# Substitutions in a minibinder against a biotin/lipoyl-containing protein

The target is a biotin/lipoyl-containing protein from Intrasporangium, or possibly one domain of it. The binder's site is a largely hydrophobic surface of strands and adjoining loops, with some exposed backbone.

Target sequence: MPRETLRRTPTARRLPAHVSGGAGAAGASRAADSTDRRVTAPFAGIVVPVVRVGDDVTPGQVVATIEAIKMEAAIMSPWAGTVARLVVAAHQPVEGGDVIAELR

Starting binder, 81 residues: QNYFYFIFNNGVDSFDAEKVEKYFKEYLKEAGSEEEKELAKQIIKAAKPFRDIKDPSERKIIFEFIQYLIEQLIALKLKNQ

This is the structural model for those sequences.
């Protein structure tokens, strides 16, 4: 079994195709400021969300736990908001930088 | 007090987990909030096995785990002054 991991870094995570739509959106507020509201995994591990879609969260509130090296850490929300999506299922393996949740 | 500058500058290959463990054991002797003490204890616990771990990917995870905990501790200290 080849254990050589395919290193295809999908940096296509954060800004999907704003590129063409808003030609010269000068001064106007962008319709989608929500791209800065992604809660991501800090490192590789097993994630268990502790919030549900529709829950309100405050900055510093734990939204998931992540397990690695036989230890657990909290993944905290940097922002206030409402959970719009849970991107991961319970006990899902993730890599660092993977999106866990999106807030609105 | 920005001990992290030397820890993270050269990545996992030059990471000195023994220095990190020693630093945070001394940190625990100082007064601090219970949250700060808990994070320090976690950092120590994560650092102890590092020198015995040979798998490069596992070493990387431990390094990143410790980095994350230290970042949380810094944020907590700034909040508490």
């Amino acid at each position: 079994m080849p254990r050589e991991t395919l290193r295809r870094t999908p940096t296509a995570r954060r800004l999907p195709a704003h590129v063409s739509g808003g030609a010269g959106a000068a001064g106007a507020s962008r319709a989608a400021d929500s791209t800065d509201r992604r809660v991501t995994a800090p490192f590789a591990g097993i994630v268990v969300p502790v919030v549900r879609v529709g829950d309100d969260v405050t900055p510093g509130q734990v939204v998931a736990t992540i397990e690695a090296i036989k230890m657990e850490a909290a993944i905290m929300s940097p922002w206030a908001g409402t959970v719009a999506r849970l991107v991961v299922a319970a006990h899902q393996p993730v890599e660092g930088g993977d999106v866990i949740a999106e807030l609105r | 007090q920005n001990y992290f500058y030397f820890i993270f500058n050269n990545g996992v290959d030059s990471f000195d987990a023994e220095k990190v463990e020693k630093y945070f054991k001394e940190y625990l002797k100082e007064a601090g909030s219970e949250e700060e003490k808990e994070l320090a204890k976690q950092i120590i616990k994560a650092a102890k096995p590092f020198r015995d771990i040979k798998d490069p990917s596992e070493r990387k995870i431990i390094f990143e785990f410790i980095q994350y905990l230290i970042e949380q501790l810094i944020a907590l200290k700034l909040k508490n002054q």

All structures and binding effects described here come from computation, and none has been measured.

At the start, the binder's helix 3 surrounds target Met71 with Gln42, Lys45 and Ala46, and Gln42 hydrogen-bonds to the backbone of target Glu72. On helix 4, Ile61 and Ile62 meet target Ile69, while Phe65 and Tyr68 lie across target Phe43 and its neighbours. Each step alters the binder, working from the best design so far.

## Step 1: Tyr68 to His

Tyr68, on helix 4, touches target Pro42, Phe43 and Ala73 and hydrogen-bonds to the backbone of Ala74. How does a smaller ring fare?

Predicted affinity is about the same, so the starting design stays. Histidine keeps the hydrogen bond but loses target Ala73. Binder Glu64 now reaches target Phe43, and binder Gln72 engages target Ala74 and Met76, which may compensate.

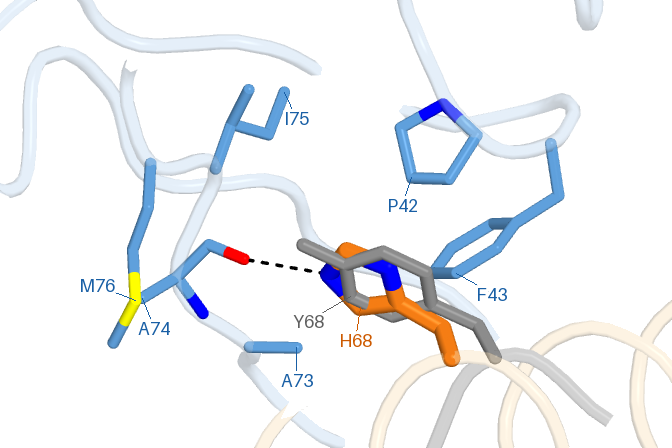
Tyr68 to His beside target Pro42, Phe43, Ala73 and Ala74, with the old side chain gray, the new one orange and target residues blue. Here and below, any dashes link polar atoms that lie close in one sampled model; the discussion ignores those that don't recur across predictions.

## Step 2: Ile53 to Leu

Ile53 lies in a loop and has no lasting contact with the target. What follows from swapping it for its isomer?

The substitution is expected to reduce affinity greatly. Leucine makes no lasting contact either, so the contacts leave the loss unexplained.

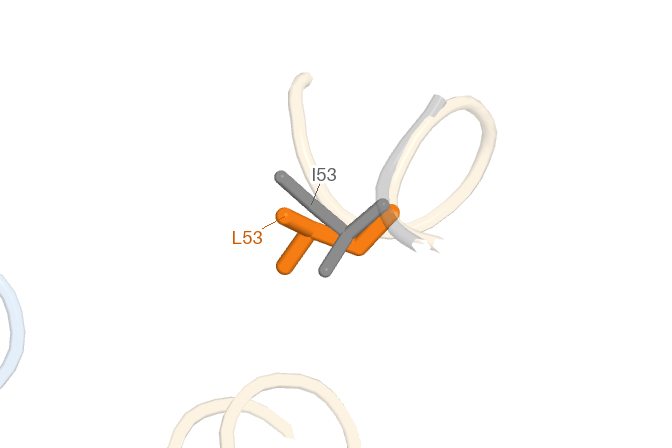
Ile53 to Leu, with the old binder overlaid on the new pose and no target residue near enough to draw.

## Step 3: Ser14 to Glu and Tyr68 to His

Loop residue Ser14 is outside the interface, while Tyr68 meets target Pro42, Phe43, Ala73 and the Ala74 backbone. What happens when both change?

The pair is expected to enhance affinity and is carried forward. His68 behaves as before, and Glu14 finds no steady partner. In a shifted pose, binder Phe4 meets target Leu6, binder Glu64 meets target Phe43, and binder Gln72 hydrogen-bonds to the target's Ala74 backbone. Since histidine alone is neutral, Glu14 seems to contribute indirectly, by itself or with His68.

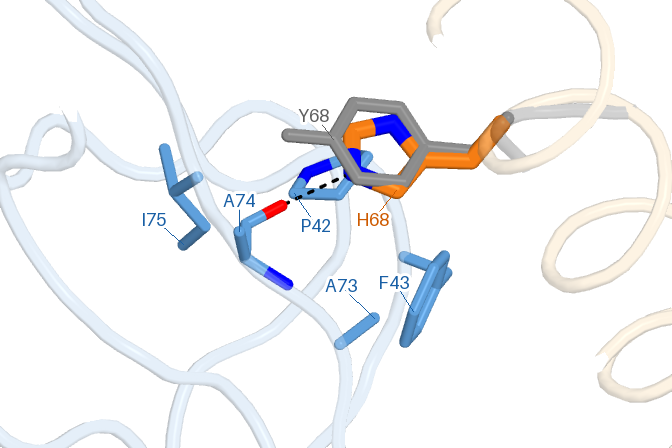
Tyr68 to His near target Pro42, Phe43 and Ala74, with the old binder overlaid on the new pose.

## Step 4: Glu64 to Gln

Glu64, on helix 4, rests against target Phe43. What does removing its charge do?

This is expected to enhance affinity, and Gln64 joins the best design so far. It still touches target Phe43, although the binder shifts and its Phe4 leaves target Leu6. A neutral amide is probably easier than a carboxylate to shield from water against an aromatic ring.

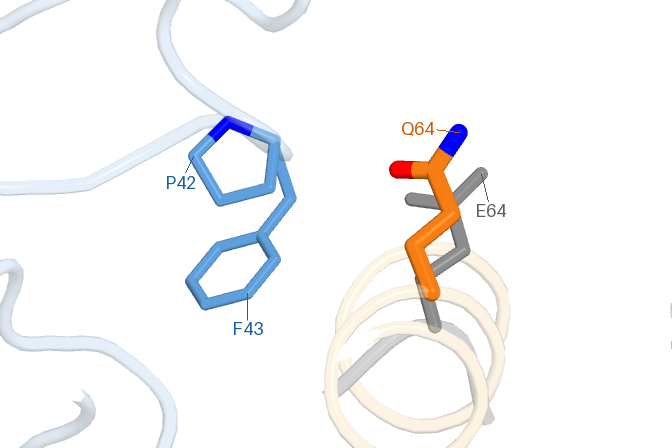
Glu64 to Gln beside target Pro42 and Phe43.

## Step 5: Phe8 to Met and Phe65 to Tyr

Phe8, on helix 1, has no steady target partner, whereas Phe65 sits among target Phe43, Ile69, Met71, Glu72 and Ala73. How does the design respond to these substitutions?

They are expected to reduce affinity sharply, and the binder can no longer be placed reliably. Burying a hydroxyl at position 65 may be costly, but the effect of Met8 cannot be separated out.

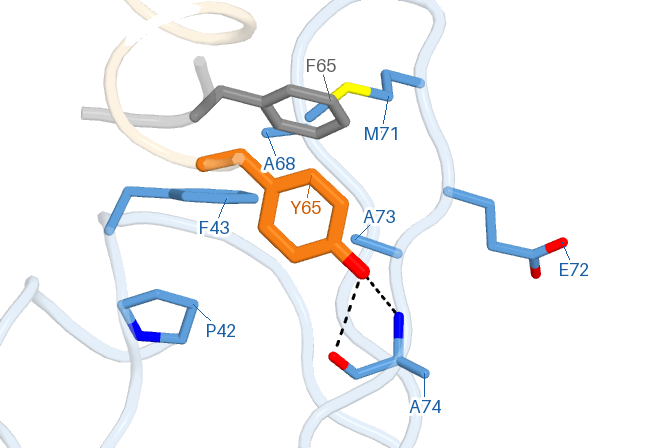
Phe65 to Tyr among target Phe43, Met71, Glu72 and Ala73.

## Step 6: Ile62 to Met and Leu69 to Gly

On the binder's helix 4, Ile62 touches target Ile69, and Leu69 just grazes target Ala73. What comes of lengthening one side chain and removing the other?

A large loss of affinity is predicted. In the altered pose, binder Met62 and Ile61 both touch target Ile69, while Gly69 has no steady contact. Glycine may destabilize the helix, though methionine's flexibility could also matter.

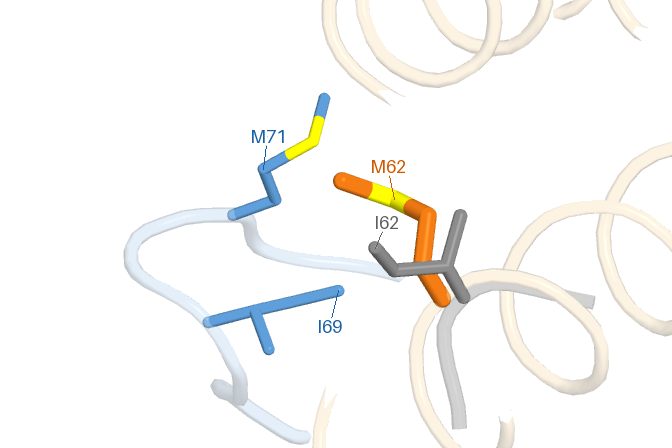
Ile62 to Met beside target Ile69 and Met71.

## Step 7: Asn9 to Tyr and Ala46 to Gly

Asn9, on helix 1, makes no regular target contact, and Ala46 sets its methyl group against target Met71. What is the effect of replacing both?

Expected affinity falls steeply, and no dependable pose emerges. Glycine removes the methyl and may loosen helix 3, but Tyr9 could share the blame.

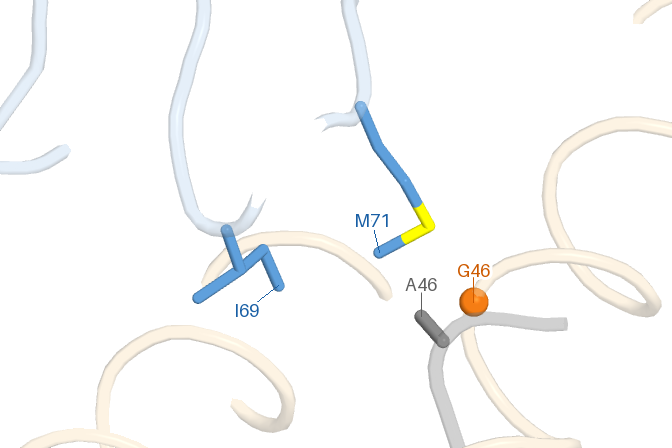
Ala46 to Gly beside target Ile69 and Met71.

## Step 8: Glu71 to Lys

Binder Glu71 belongs to helix 4 but does not steadily touch the target. Does reversing its charge matter?

Affinity is expected to stay about level, and glutamate is retained. Lysine also lacks a target partner, which probably explains the tolerance.

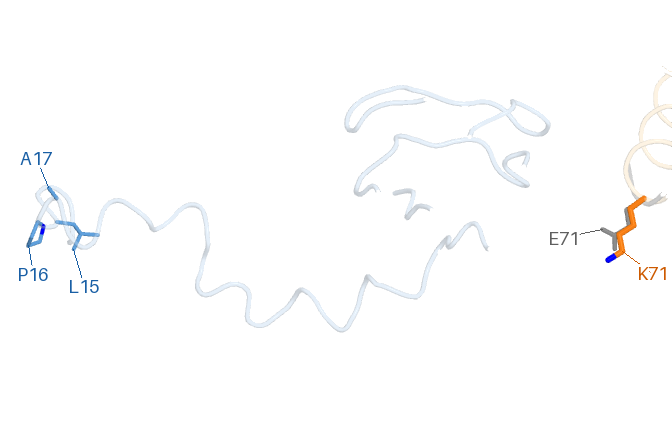
Glu71 to Lys with target Leu15, Pro16 and Ala17.

## Step 9: Ala46 to Gly and Ile62 to Val

Ala46 meets target Met71, and Ile62 meets target Ile69. What if each loses a carbon?

Together they are expected to reduce affinity greatly. The pose moves, with Val62 still on target Ile69 but Gly46 only brushing target Met71. Both variants containing Gly46 fare badly, suggesting that the methyl matters, although neither isolates it.

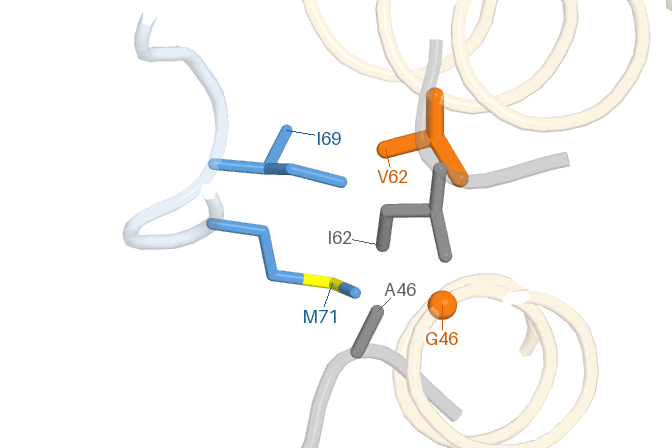
Ala46 to Gly and Ile62 to Val beside target Ile69 and Met71.

## Step 10: Asn10 to Gln and Gly11 to Phe

Neither of these loop residues holds a contact with the target. What does added bulk do here?

Computed affinity hardly changes, and the pair is not adopted. The binder repositions, but neither new side chain settles on the target, so the extra bulk apparently goes unused.

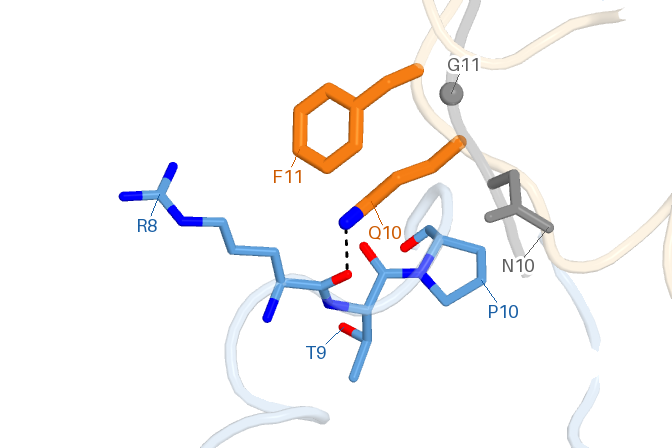
Asn10 to Gln and Gly11 to Phe near target Arg8, Thr9 and Pro10, with the old binder overlaid on the new pose.

## Step 11: Asn10 to Asp and Phe65 to Trp

Asn10 is off the interface, while Phe65 touches target Phe43, Ile69 and Met71 through Ala73. How do a loop charge and a larger ring fare?

This combination is expected to reduce affinity severely, leaving the bound arrangement uncertain. Tryptophan may be too large for the space phenylalanine fills, though Asp10 is not tested alone.

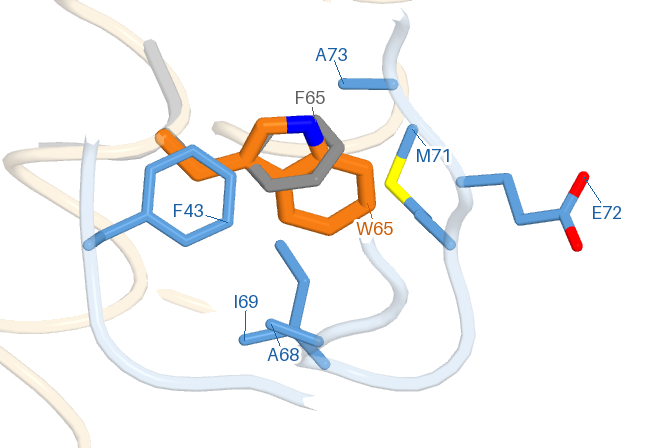
Phe65 to Trp among target Phe43, Ile69, Met71 and Ala73, with the variant overlaid on the earlier pose.

## Step 12: Phe8 to Tyr

Phe8, on helix 1, lacks a persistent target contact. What does adding a hydroxyl change?

It is expected to leave affinity much as it is, so Phe8 stays. The pose adjusts and tyrosine reaches target Pro10, but this loop contact seems to bring little net benefit.

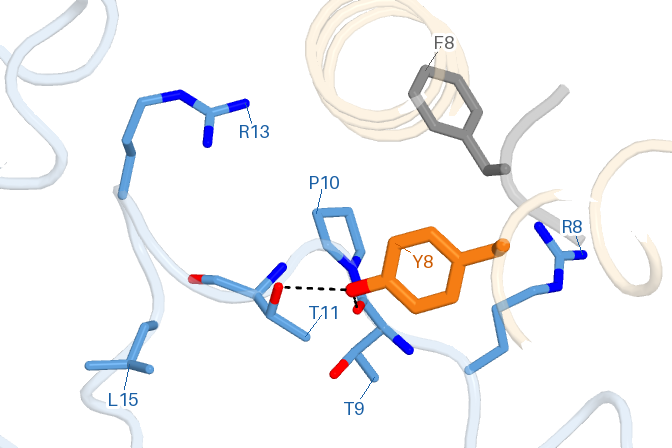
Phe8 to Tyr near target Arg8, Pro10 and Arg13.

## Step 13: Ile62 to Trp and Gln72 to Trp

Ile62 lies against target Ile69. Farther along helix 4, Gln72 touches target Met76 and hydrogen-bonds to the target's Ala74 backbone. What do two tryptophans do?

They are expected to reduce affinity by a wide margin, and no trustworthy pose is found. Crowding at either position, or loss of the glutamine's hydrogen bond, could be responsible.

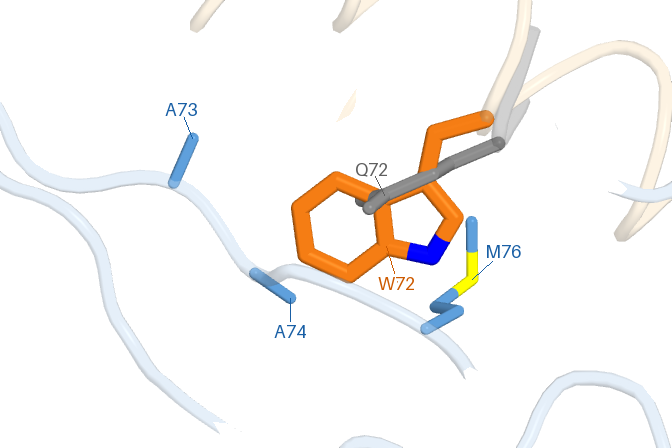
Gln72 to Trp beside target Ala73, Ala74 and Met76.

## Step 14: Ile61 to Pro and Phe65 to Trp

Ile61 lightly brushes target Ala44, Ala68 and Ile69. One turn away, Phe65 spans target Phe43, Ile69 and Met71 through Ala73. How does this pair of substitutions fare?

Predicted affinity drops heavily, and the binder's placement is unresolved. Proline can disrupt a helix, and tryptophan may again crowd the site, so either could contribute.

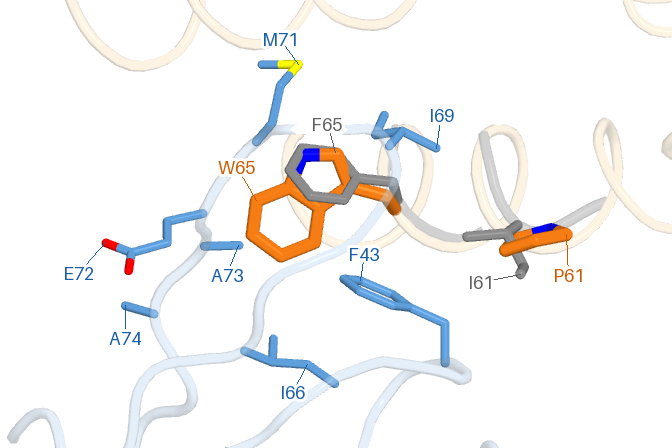
Ile61 to Pro and Phe65 to Trp near target Phe43, Ile69 and Met71, with the variant overlaid on the earlier pose.

## Step 15: Asn9 to Met

Asn9 sits on helix 1 without a regular target partner. Does a hydrophobic replacement make a difference?

No appreciable change in affinity is expected, and asparagine remains. Although the pose shifts, methionine forms no lasting contact, presumably leaving it little to add.

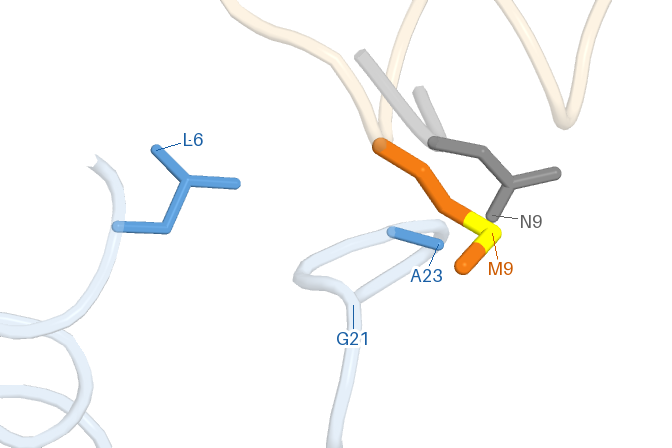
Asn9 to Met with target Leu6, Gly21 and Ala23, the old binder overlaid on the new pose.

## Step 16: Ala46 to Val

Ala46, on helix 3, touches target Met71. What happens with a larger, branched side chain?

Valine is expected to reduce affinity. It keeps the contact, but the binder moves. Taken with the glycine variants, this suggests that alanine offers a suitable size, and it also favors a helix more than either replacement.

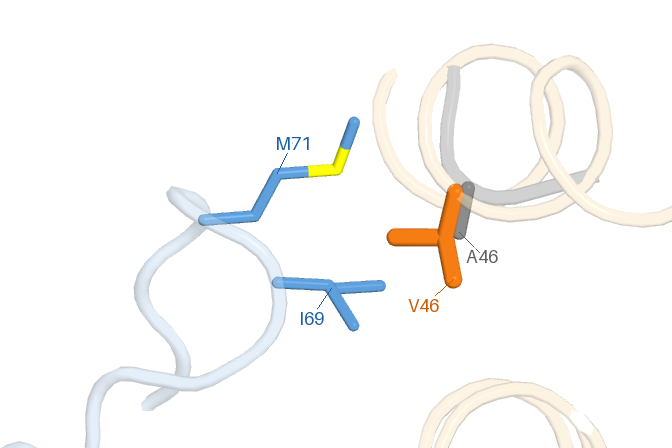
Ala46 to Val beside target Ile69 and Met71, with the old binder overlaid on the new pose.

## Step 17: Gly11 to Gln and His68 to Phe

Loop residue Gly11 has no steady contact, while His68 touches target Pro42 and Phe43 and hydrogen-bonds to the Ala74 backbone. What follows from a longer loop side chain and a nonpolar ring?

The pair is expected to reduce affinity. In a changed pose, Phe68 touches target Pro42, Phe43, Ala73 and Ala74 without the hydrogen bond, and binder Gln72 loses target Met76. These losses may outweigh the added packing, though Gln11, still off the interface, could act indirectly.

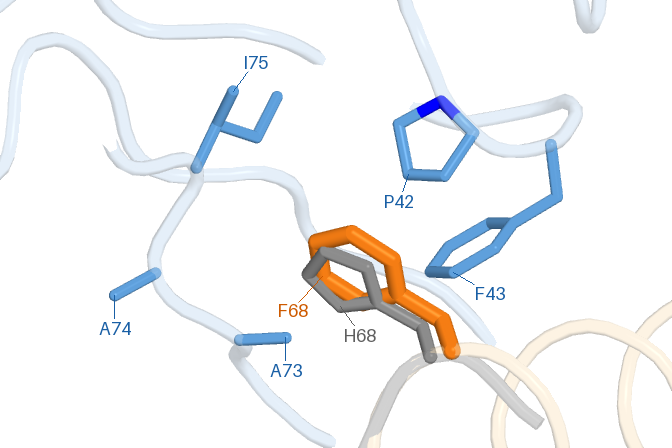
His68 to Phe beside target Pro42, Phe43, Ala73 and Ala74.

## Step 18: Ile7 to Val and Phe8 to Leu

These helix 1 neighbours make no sustained target contact. What do smaller hydrophobic residues do here?

They are expected to enhance affinity, and both are kept. The pose shifts and Leu8 skims target Arg8, while Val7 has no steady partner. So faint a contact does not explain the gain, and neither substitution can be credited alone.

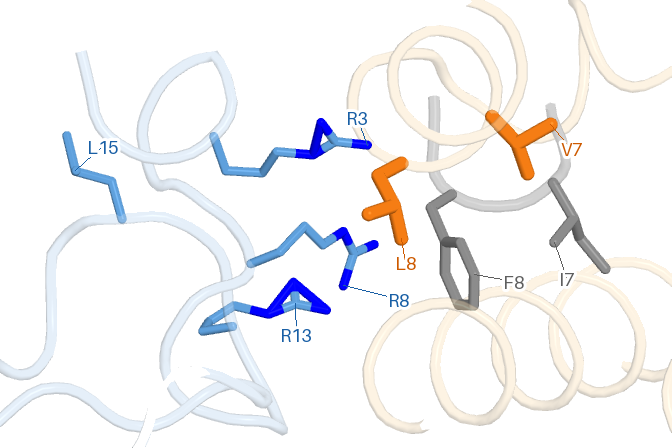
Ile7 to Val and Phe8 to Leu near target Arg3, Arg8, Arg13 and Leu15.

## The resulting design and what the target wants

The best design overall combines Ile7 to Val, Phe8 to Leu, Ser14 to Glu, Glu64 to Gln and Tyr68 to His. Together these are expected to enhance affinity greatly over the start, and the interface is modelled with confidence.

Final sequence: QNYFYFVLNNGVDEFDAEKVEKYFKEYLKEAGSEEEKELAKQIIKAAKPFRDIKDPSERKIIFQFIQHLIEQLIALKLKNQ

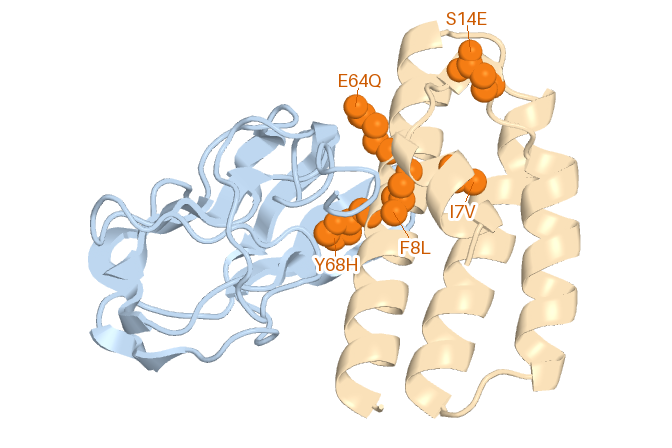
The final complex, with the target pale blue, the binder pale orange and side chains that differ from the start as orange spheres.

The predictions favor a closely fitted hydrophobic centre on binder helices 3 and 4. Phe65 lies among target Phe43, Ile69 and Met71 through Ala73, with Ile61 on target Ala44 and Ile62 on target Ile69. Small Ala46 joins Gln42 and Lys45 around target Met71.

At the edges, they favor neutral polar side chains: Gln64 against target Phe43, Gln42 bonding to the target's Glu72 backbone, and His68 and Gln72 bonding to its Ala74 backbone.

They disfavor valine at binder position 46. On the weaker evidence of paired substitutions, they also disfavor tyrosine or tryptophan at 65, phenylalanine at 68, tryptophans at 62 and 72, and glycine or proline in the interface helices. Away from the main contacts, they tolerate several changes but favor Glu14, the Val7 and Leu8 pair, and isoleucine over leucine at 53.